Nanobody design against a DUF4258 domain-containing protein from Fibrobacteraceae

Target sequence: MNIRISDHAKQHMASCSITEQEVRDLFDEKIPVVKAYQSKEYEDCIEILAEISGKYCKIVYSYITNTVTTAFKLRKNQWLKLTK

Starting nanobody, numbered sequentially along the chain: QVQLVETGGGLVQAGGSLRLSCAASGNFGGANRIGWYRQAPGKQRELVAAIFFFFFALYADSVQGRFTISRDNAKNAVYLQMNSLTPEDTAVYFCNADGRDINPDWEQYDYWGQGTQVTVSS

Backbone model:
Amino acid sequence: MNIRISDHAKQHMASCSITEQEVRDLFDEKIPVVKAYQSKEYEDCIEILAEISGKYCKIVYSYITNTVTTAFKLRKNQWLKLTK
Amino acid sequence: QVQLVETGGGLVQAGGSLRLSCAASGNFGGANRIGWYRQAPGKQRELVAAIFFFFFALYADSVQGRFTISRDNAKNAVYLQMNSLTPEDTAVYFCNADGRDINPDWEQYDYWGQGTQVTVSS
């Protein structure tokens, strides 16, 4: 999958130790997607939940620009609420 | 070259159902987005339904709950099940796919089928 990753997303990923390759692997079916849904917070975006290298992650993808706009680590209680 | 062919259109009475199929001469498997658009005479082409990657489907508000998009990677096909049709659903329906897998060196290019007519009578 050929996706874009914004500079903003790269900065957040770096602070959470999420690599660009791990995000690309998610979109290439090499890392399982646990849940995906239309974002209520971000217009025209899909929120994707995945466990990446032991981290509970949310990846926000814009289907208008084909861009991961942000990605960050979730706390365990946030993860459990969203994946239930 | 990737060719998209829509089938399943036709004439149906209001309240009826149709199933549209989109088959590709190439492989859909790497496309980010595969979707159905429609265009009625004198109107702009509008999104009906899209399936993103392998895990998310999106629908226009006007068809939510009546239409279902599905993807069969083994058959290299995408389907649109249309239920509870009304005359407002009358349009030419087009299959669309993101063509990035055909040439990894290219800018993204969309691929479109020629369309299939759906006519819903009162």
């Amino acid at each position: 999958m050929n996706i874009r990753i914004s500079d903003h997303a790269k900065q957040h990923m770096a602070s959470c130790s999420i690599t660009e390759q791990e995000v690309r692997d998610l979109f290439d079916e090499k890392i399982p997607v646990v849940k995906a849904y239309q974002s209520k917070e971000y217009e025209d975006c899909i929120e994707i939940l995945a466990e990446i290298s032991g981290k509970y992650c949310k990846i926000v993808y814009s289907y208008i620009t084909n861009t991961v706009t942000t990605a960050f680590k979730l706390r365990k209680n946030q993860w459990l609420k969203l994946t239930k | 070259q990737v060719q998209l062919v829509e089938t399943g259109g036709g004439l149906v009475q209001a309240g009826g159902s149709l199933r549209l199929s989109c088959a590709a001469s190439g492989n859909f498997g790497g496309a980010n987005r595969i979707g159905w658009y429609r265009q009625a005479p004198g109107k702009q082409r509008e999104l009906v339904a899209a399936i993103f990657f392998f895990f998310f489907a999106l629908y226009a508000d006007s068809v939510q709950g009546r239409f279902t998009i599905s993807r069969d990677n083994a058959k290299n096909a995408v389907y649109l099940q249309m239920n509870s049709l009304t005359p407002e659903d009358t349009a030419v329906y087009f299959c669309n796919a993101d063509g990035r897998d055909i040439n990894p060196d290219w800018e993204q290019y969309d691929y479109w089928g020629q369309g299939t007519q759906v006519t819903v009578s009162s």

All structures and binding changes described here are computational predictions, not experimental observations.

Mutant 1 combines G30V and N32L in CDR1, and it ranks worse than the starting design. The binder's Asn32 hydrogen-bonds to the target's Asn66 and Asn2 backbone, while Gly30 makes no lasting contact. The mutant cannot be placed reliably on the target. Leucine's side chain cannot form hydrogen bonds, a plausible cause, though Val30 may also restrict the loop.

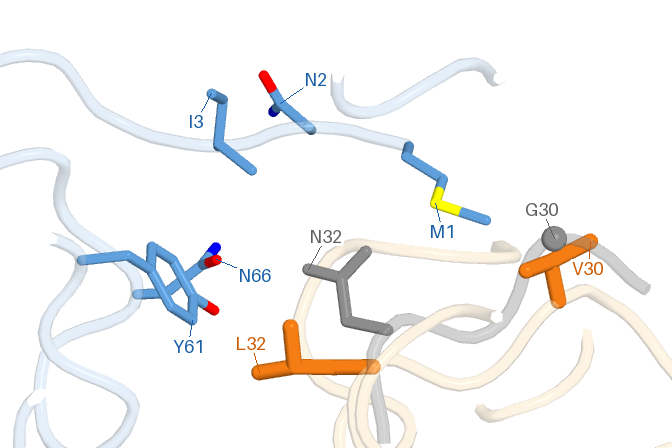
N32L and G30V near target Met1, Asn2, Ile3, Tyr61 and Asn66, with old side chains gray, new ones orange and target residues blue. In every panel, a dashed line is a polar contact in that particular model; the discussion ignores those that don't recur across predictions.

Mutant 2 carries F53T and L58F in CDR2. The predicted effect is negative. The binder's Phe53 rests against target Met1, Ile3, Phe27 and Tyr61, whereas Leu58 only grazes target Gln38 and Tyr63. No dependable binding arrangement emerges. Threonine is probably too small and polar for the hydrophobic patch, but Phe58 could share the blame.

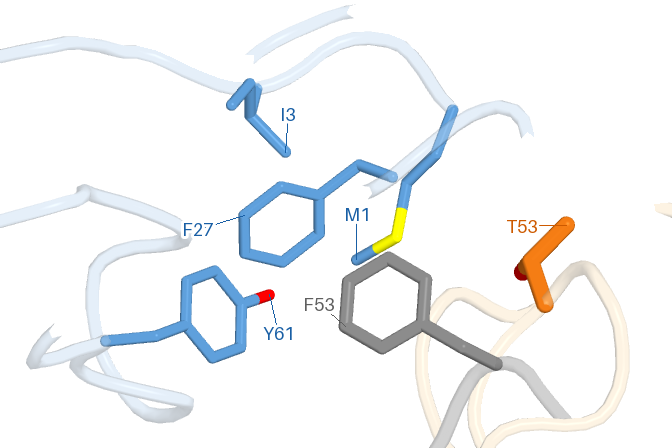
F53T with target Met1, Ile3, Phe27 and Tyr61.

Mutant 3, with F56Y and L58Y in CDR2, ranks worse. The binder's Phe56 lies across Tyr37, Gln38 and Ile46 on the target's strands, with Leu58 at the edge of the interface. Both mutations add bulk and a hydroxyl that may be hard to accommodate, although the mutant's placement is too uncertain to tell.

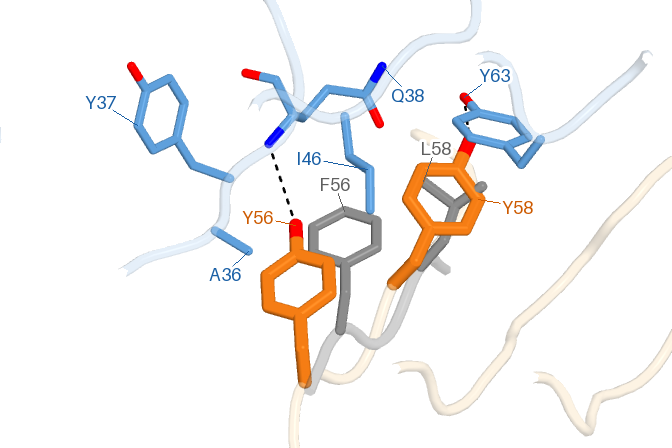
F56Y and L58Y with target Ala36, Tyr37, Gln38, Ile46 and Tyr63.

Mutant 4 pairs F52W with F56Y, and the predicted effect is negative. The binder's Phe52 sits against target Ile46 and Tyr63, and Phe56 also touches Ile46. Enlarging both rings may crowd this shared surface, but the mutant yields no trustworthy complex. The starting design remains the running best.

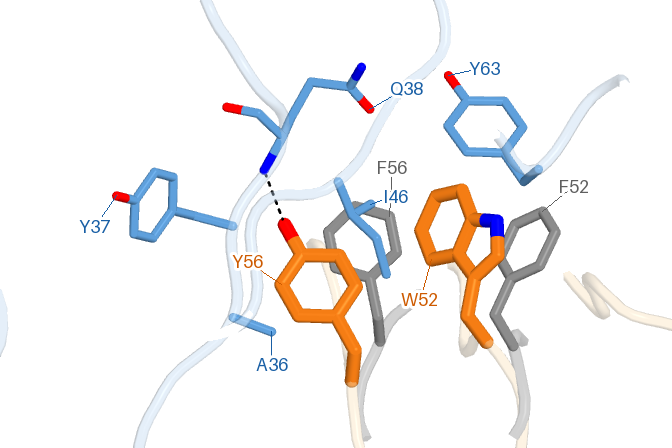
F56Y and F52W with target Ala36, Tyr37, Gln38, Ile46 and Tyr63.

Mutant 5 introduces D105G and Q108L in CDR3. It ranks better and becomes the running best. Neither position holds a consistent contact with the target before or after, so contacts do not explain the gain. Removing a charge or changing the loop's flexibility might help indirectly.

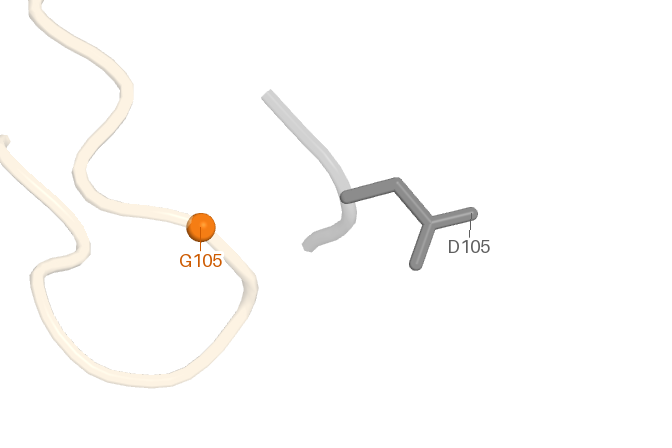
D105G, with the old binder laid onto the new pose and no target residue close enough to draw.

Mutant 6 adds F54Y in CDR2 and I102F in CDR3. The predicted effect is positive, and both are carried forward. The binder's Phe54 touches target Met1 and Glu29, while Tyr54 retains only Glu29. Position 102 stays clear of the target with either side chain. A hydroxyl may suit the polar surroundings of Glu29, but this pair cannot show which mutation helps.

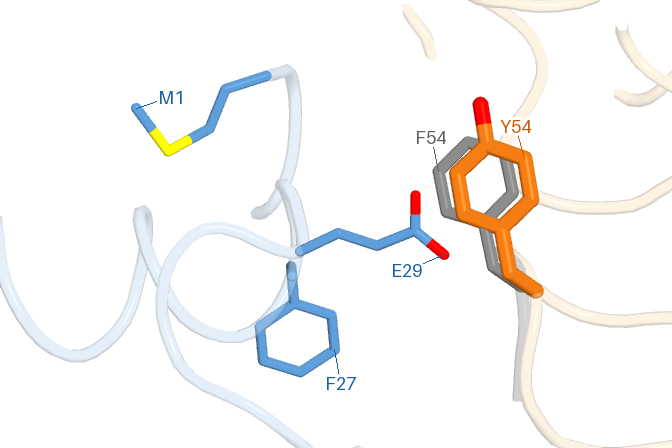
F54Y with target Met1, Phe27 and Glu29.

Mutant 7, G30V in CDR1 with F55M in CDR2, ranks far worse than the running best. The binder's Phe55 nestles among target Phe27, Val33, Ala36 and Ile48, and Gly30 has no regular partner. How the mutant would sit is unclear. Flexible methionine may fill this hydrophobic site less well than a flat ring, though G30V also appears in mutant 1 and may contribute.

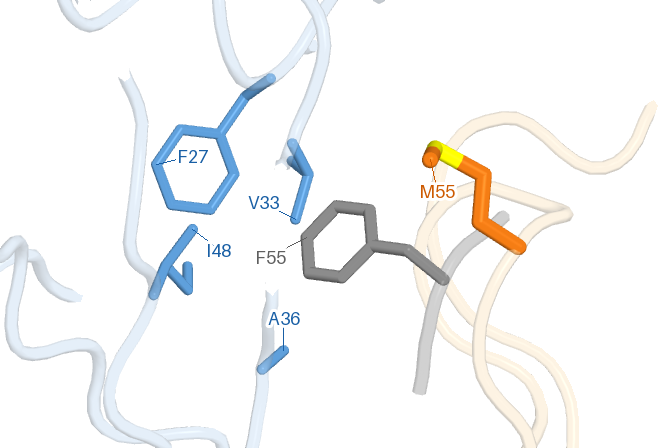
F55M with target Phe27, Val33, Ala36 and Ile48.

Mutant 8 makes the single mutation F53R, with a strongly negative predicted effect. In the running best, Phe53 contacts target Ile3, Phe27 and Tyr61; with arginine, no credible placement is found. Burying a charge among these side chains is likely costly. Together with the threonine in mutant 2, this suggests a need for a large nonpolar residue.

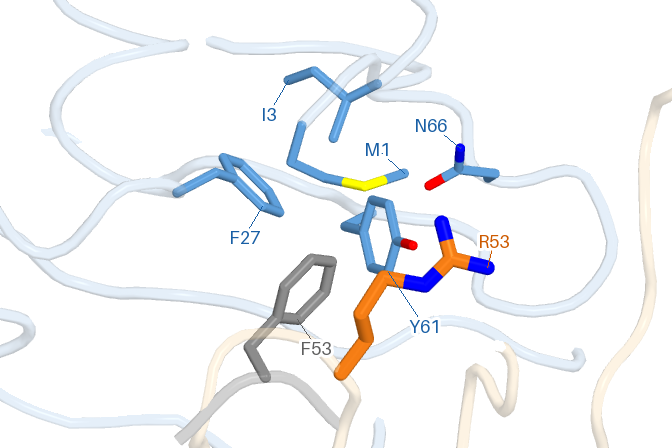
F53R with target Met1, Ile3, Phe27, Tyr61 and Asn66.

Mutant 9 has F55G in CDR2 and D101P in CDR3, and ranks far worse. Glycine removes the whole ring that meets target Phe27, Val33, Ala36 and Ile48, whereas the binder's Asp101 only brushes target Asn2. The resulting complex is poorly defined. An emptied hydrophobic site is the likelier cause, although proline could also distort CDR3.

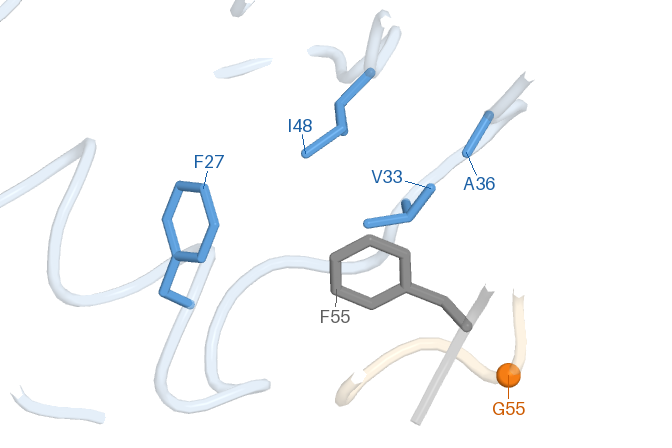
F55G with target Phe27, Val33, Ala36 and Ile48.

Mutant 10 changes CDR3 through R100T and D101Y. Its predicted effect is neutral, and neither mutation is kept. The binder's Arg100 skims target Asn2, Thr65 and Asn66, while Thr100 hydrogen-bonds to Asn2 through its own backbone. Tyr101 touches Asn2 as lightly as Asp101 does. These side chains appear peripheral, and the extra bond brings no net gain.

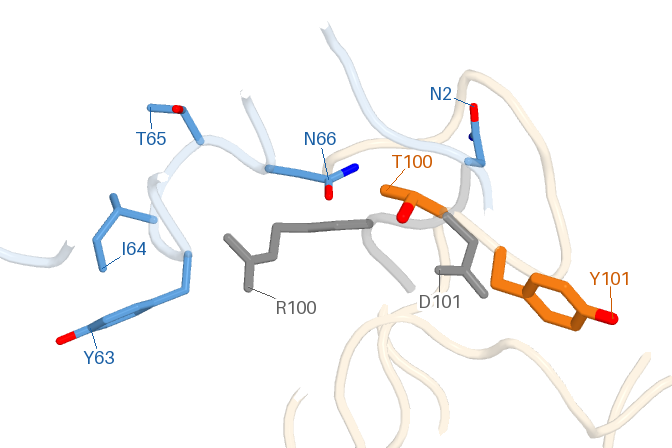
R100T and D101Y with target Asn2, Tyr63, Ile64, Thr65 and Asn66.

Mutant 11, carrying F53L and F56M, ranks worse. The binder shifts: Leu53 keeps target Phe27 and Tyr61 but trades Ile3 for Met1, and Met56 leaves target Tyr37, Gln38 and Ile46 for Phe27, Ala36 and Ile48. The binder's Asn32 swaps its hydrogen bond to target Asn66 for one to the Tyr63 backbone, and now leans on both residues. Binder Tyr54 loses target Glu29, and binder Phe55 loses target Val33. Hydrophobicity alone seems insufficient, as one or both rings may set the binder's position.

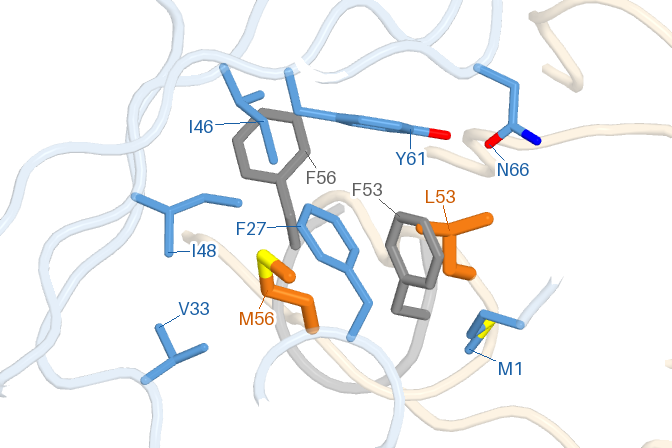
F53L and F56M with target Met1, Phe27, Val33, Ile46, Ile48, Tyr61 and Asn66.

Mutant 12 is F55Y alone, and the predicted effect is strongly negative. One added hydroxyl leaves the binder without a reliable position on the target. The side chains around Phe55, target Phe27, Val33, Ala36 and Ile48, offer no hydrogen-bonding partner and possibly no spare room. With the methionine and glycine results, this points to a site that closely matches phenylalanine.

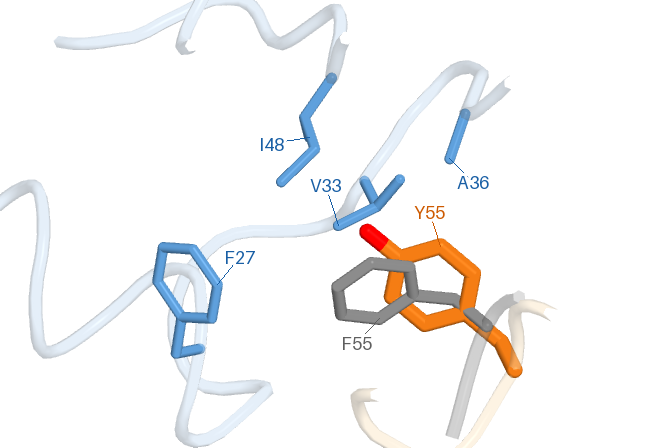
F55Y laid onto the earlier design's pose, with target Phe27, Val33, Ala36 and Ile48.

Mutant 13 combines F55V and F56I and ranks far worse. Gone are the ring in the target's Phe27, Val33, Ala36 and Ile48 site and its neighbor over Tyr37, Gln38 and Ile46. No convincing complex is predicted. Smaller, branched side chains probably cannot cover the same surface, though the cost of F56I itself is unknown.

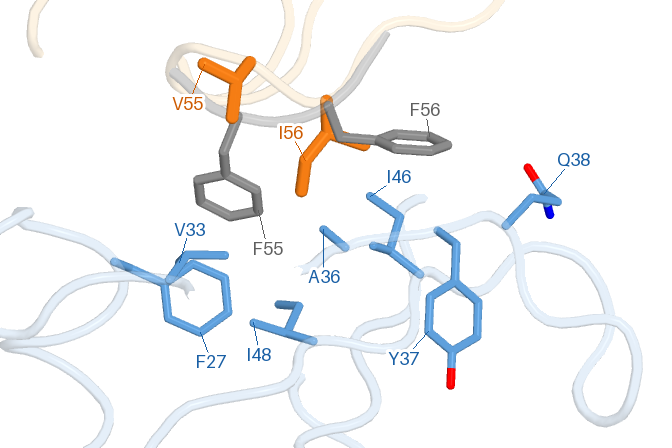
F56I and F55V laid onto the earlier design's pose, with target Phe27, Val33, Ala36, Tyr37, Gln38, Ile46 and Ile48.

Mutant 14 tests N32Y in CDR1. The predicted effect is negative. Where the binder's Asn32 hydrogen-bonds to target Asn66, Tyr32 lies against target Tyr63 and bonds to its backbone. The new contacts apparently do not compensate. Consistent with mutant 1, a compact polar side chain seems to suit this position.

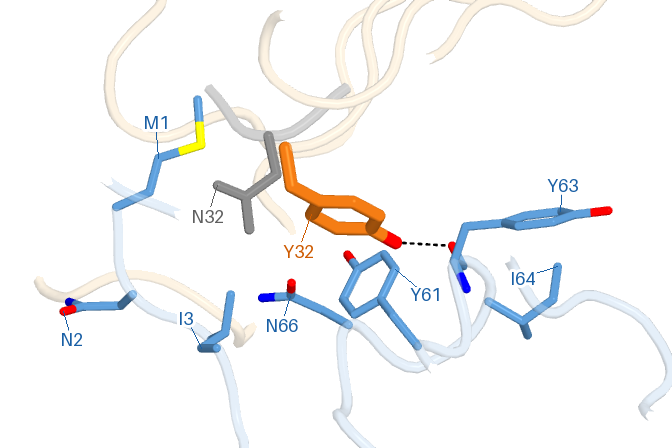
N32Y with target Met1, Asn2, Ile3, Tyr61, Tyr63, Ile64 and Asn66.

Mutant 15, F52L in CDR2, ranks better and takes over as the running best. Leucine preserves the contacts with target Ile46 and Tyr63. Elsewhere, binder Arg33 gains a hydrogen bond to the target's Tyr63 backbone, while binder Phe55 and Leu58 settle against target Ile46 and Gln38, respectively. A smaller side chain may let the surfaces close up, which also fits the result with tryptophan in mutant 4.

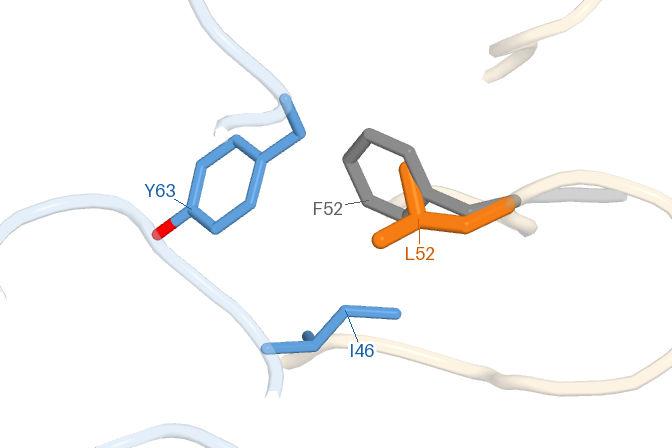
F52L with target Ile46 and Tyr63.

Mutant 16 brings D98L and E107Y into CDR3. The predicted effect is positive, and both join the running best. Neither acidic residue has a persistent target contact, but Leu98 rests against target Asn66 and Tyr107 lightly touches target Asn2. The binder's framework Leu47 also gains contact with target Tyr63. Added contact surface and reduced negative charge may both help, and neither mutation can be credited alone.

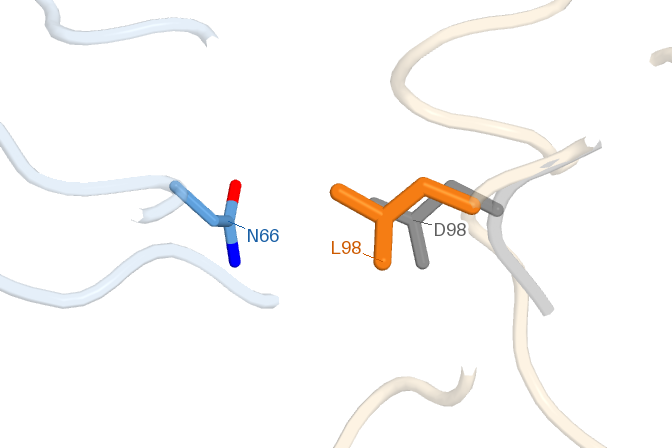
D98L with target Asn66.

Mutant 17 makes the reversion Y54F and ranks worse. In the running best, Tyr54 now hydrogen-bonds to the backbone of target Leu26 as well as touching Glu29. Phenylalanine keeps the Glu29 contact but loses the bond. This isolates the hydroxyl as useful in the current design, probably through that bond, and Tyr54 stays.

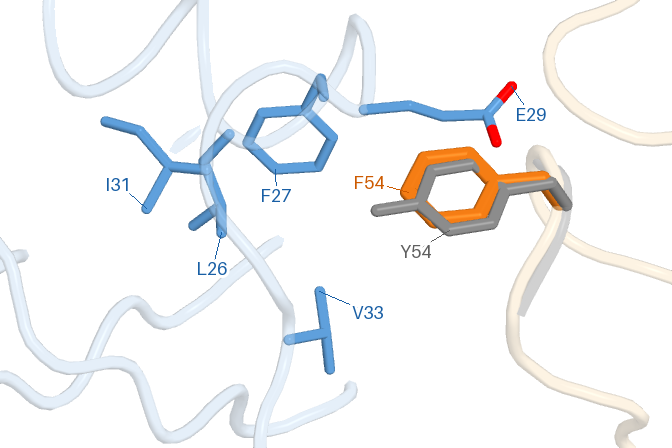
Y54F with target Leu26, Phe27, Glu29, Ile31 and Val33.

The best design overall is mutant 16, which carries F52L, F54Y, D98L, I102F, D105G, E107Y and Q108L. It ranks far better than the start, and its interface is predicted with confidence.

Final sequence: QVQLVETGGGLVQAGGSLRLSCAASGNFGGANRIGWYRQAPGKQRELVAAILFYFFALYADSVQGRFTISRDNAKNAVYLQMNSLTPEDTAVYFCNALGRDFNPGWYLYDYWGQGTQVTVSS

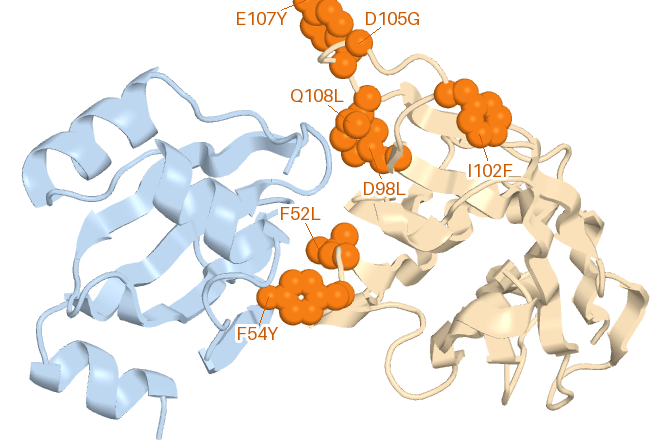
The final complex, with the target pale blue, the binder pale orange and side chains that differ from the start as orange spheres.

Against this target, the predictions favor a hydrophobic CDR2 core. Binder Phe53 covers target Met1, Ile3, Phe27 and Tyr61, and Phe55 fills the site formed by Phe27, Val33, Ala36, Ile46 and Ile48. Phe56 spans target Ala36 to Gln38 and Ile46, although it is never mutated alone. At binder position 52, leucine is preferred to phenylalanine against target Ile46 and Tyr63, with binder Leu47 and Leu58 also contacting Tyr63.

Around this core, the predictions favor well-placed hydrogen bonds: binder Tyr54 to the target's Leu26 backbone, Asn32 to Asn66 and the Asn2 backbone, and Arg33 to the Tyr63 backbone. In CDR3, binder Leu98 meets target Asn66, while Leu108 and the Trp106 backbone engage target Asn2. They disfavor a charge at binder position 53, a hydroxyl at 55 and tyrosine at 32, and every mutant that gives up phenylalanine at 53, 55 or 56 ranks worse.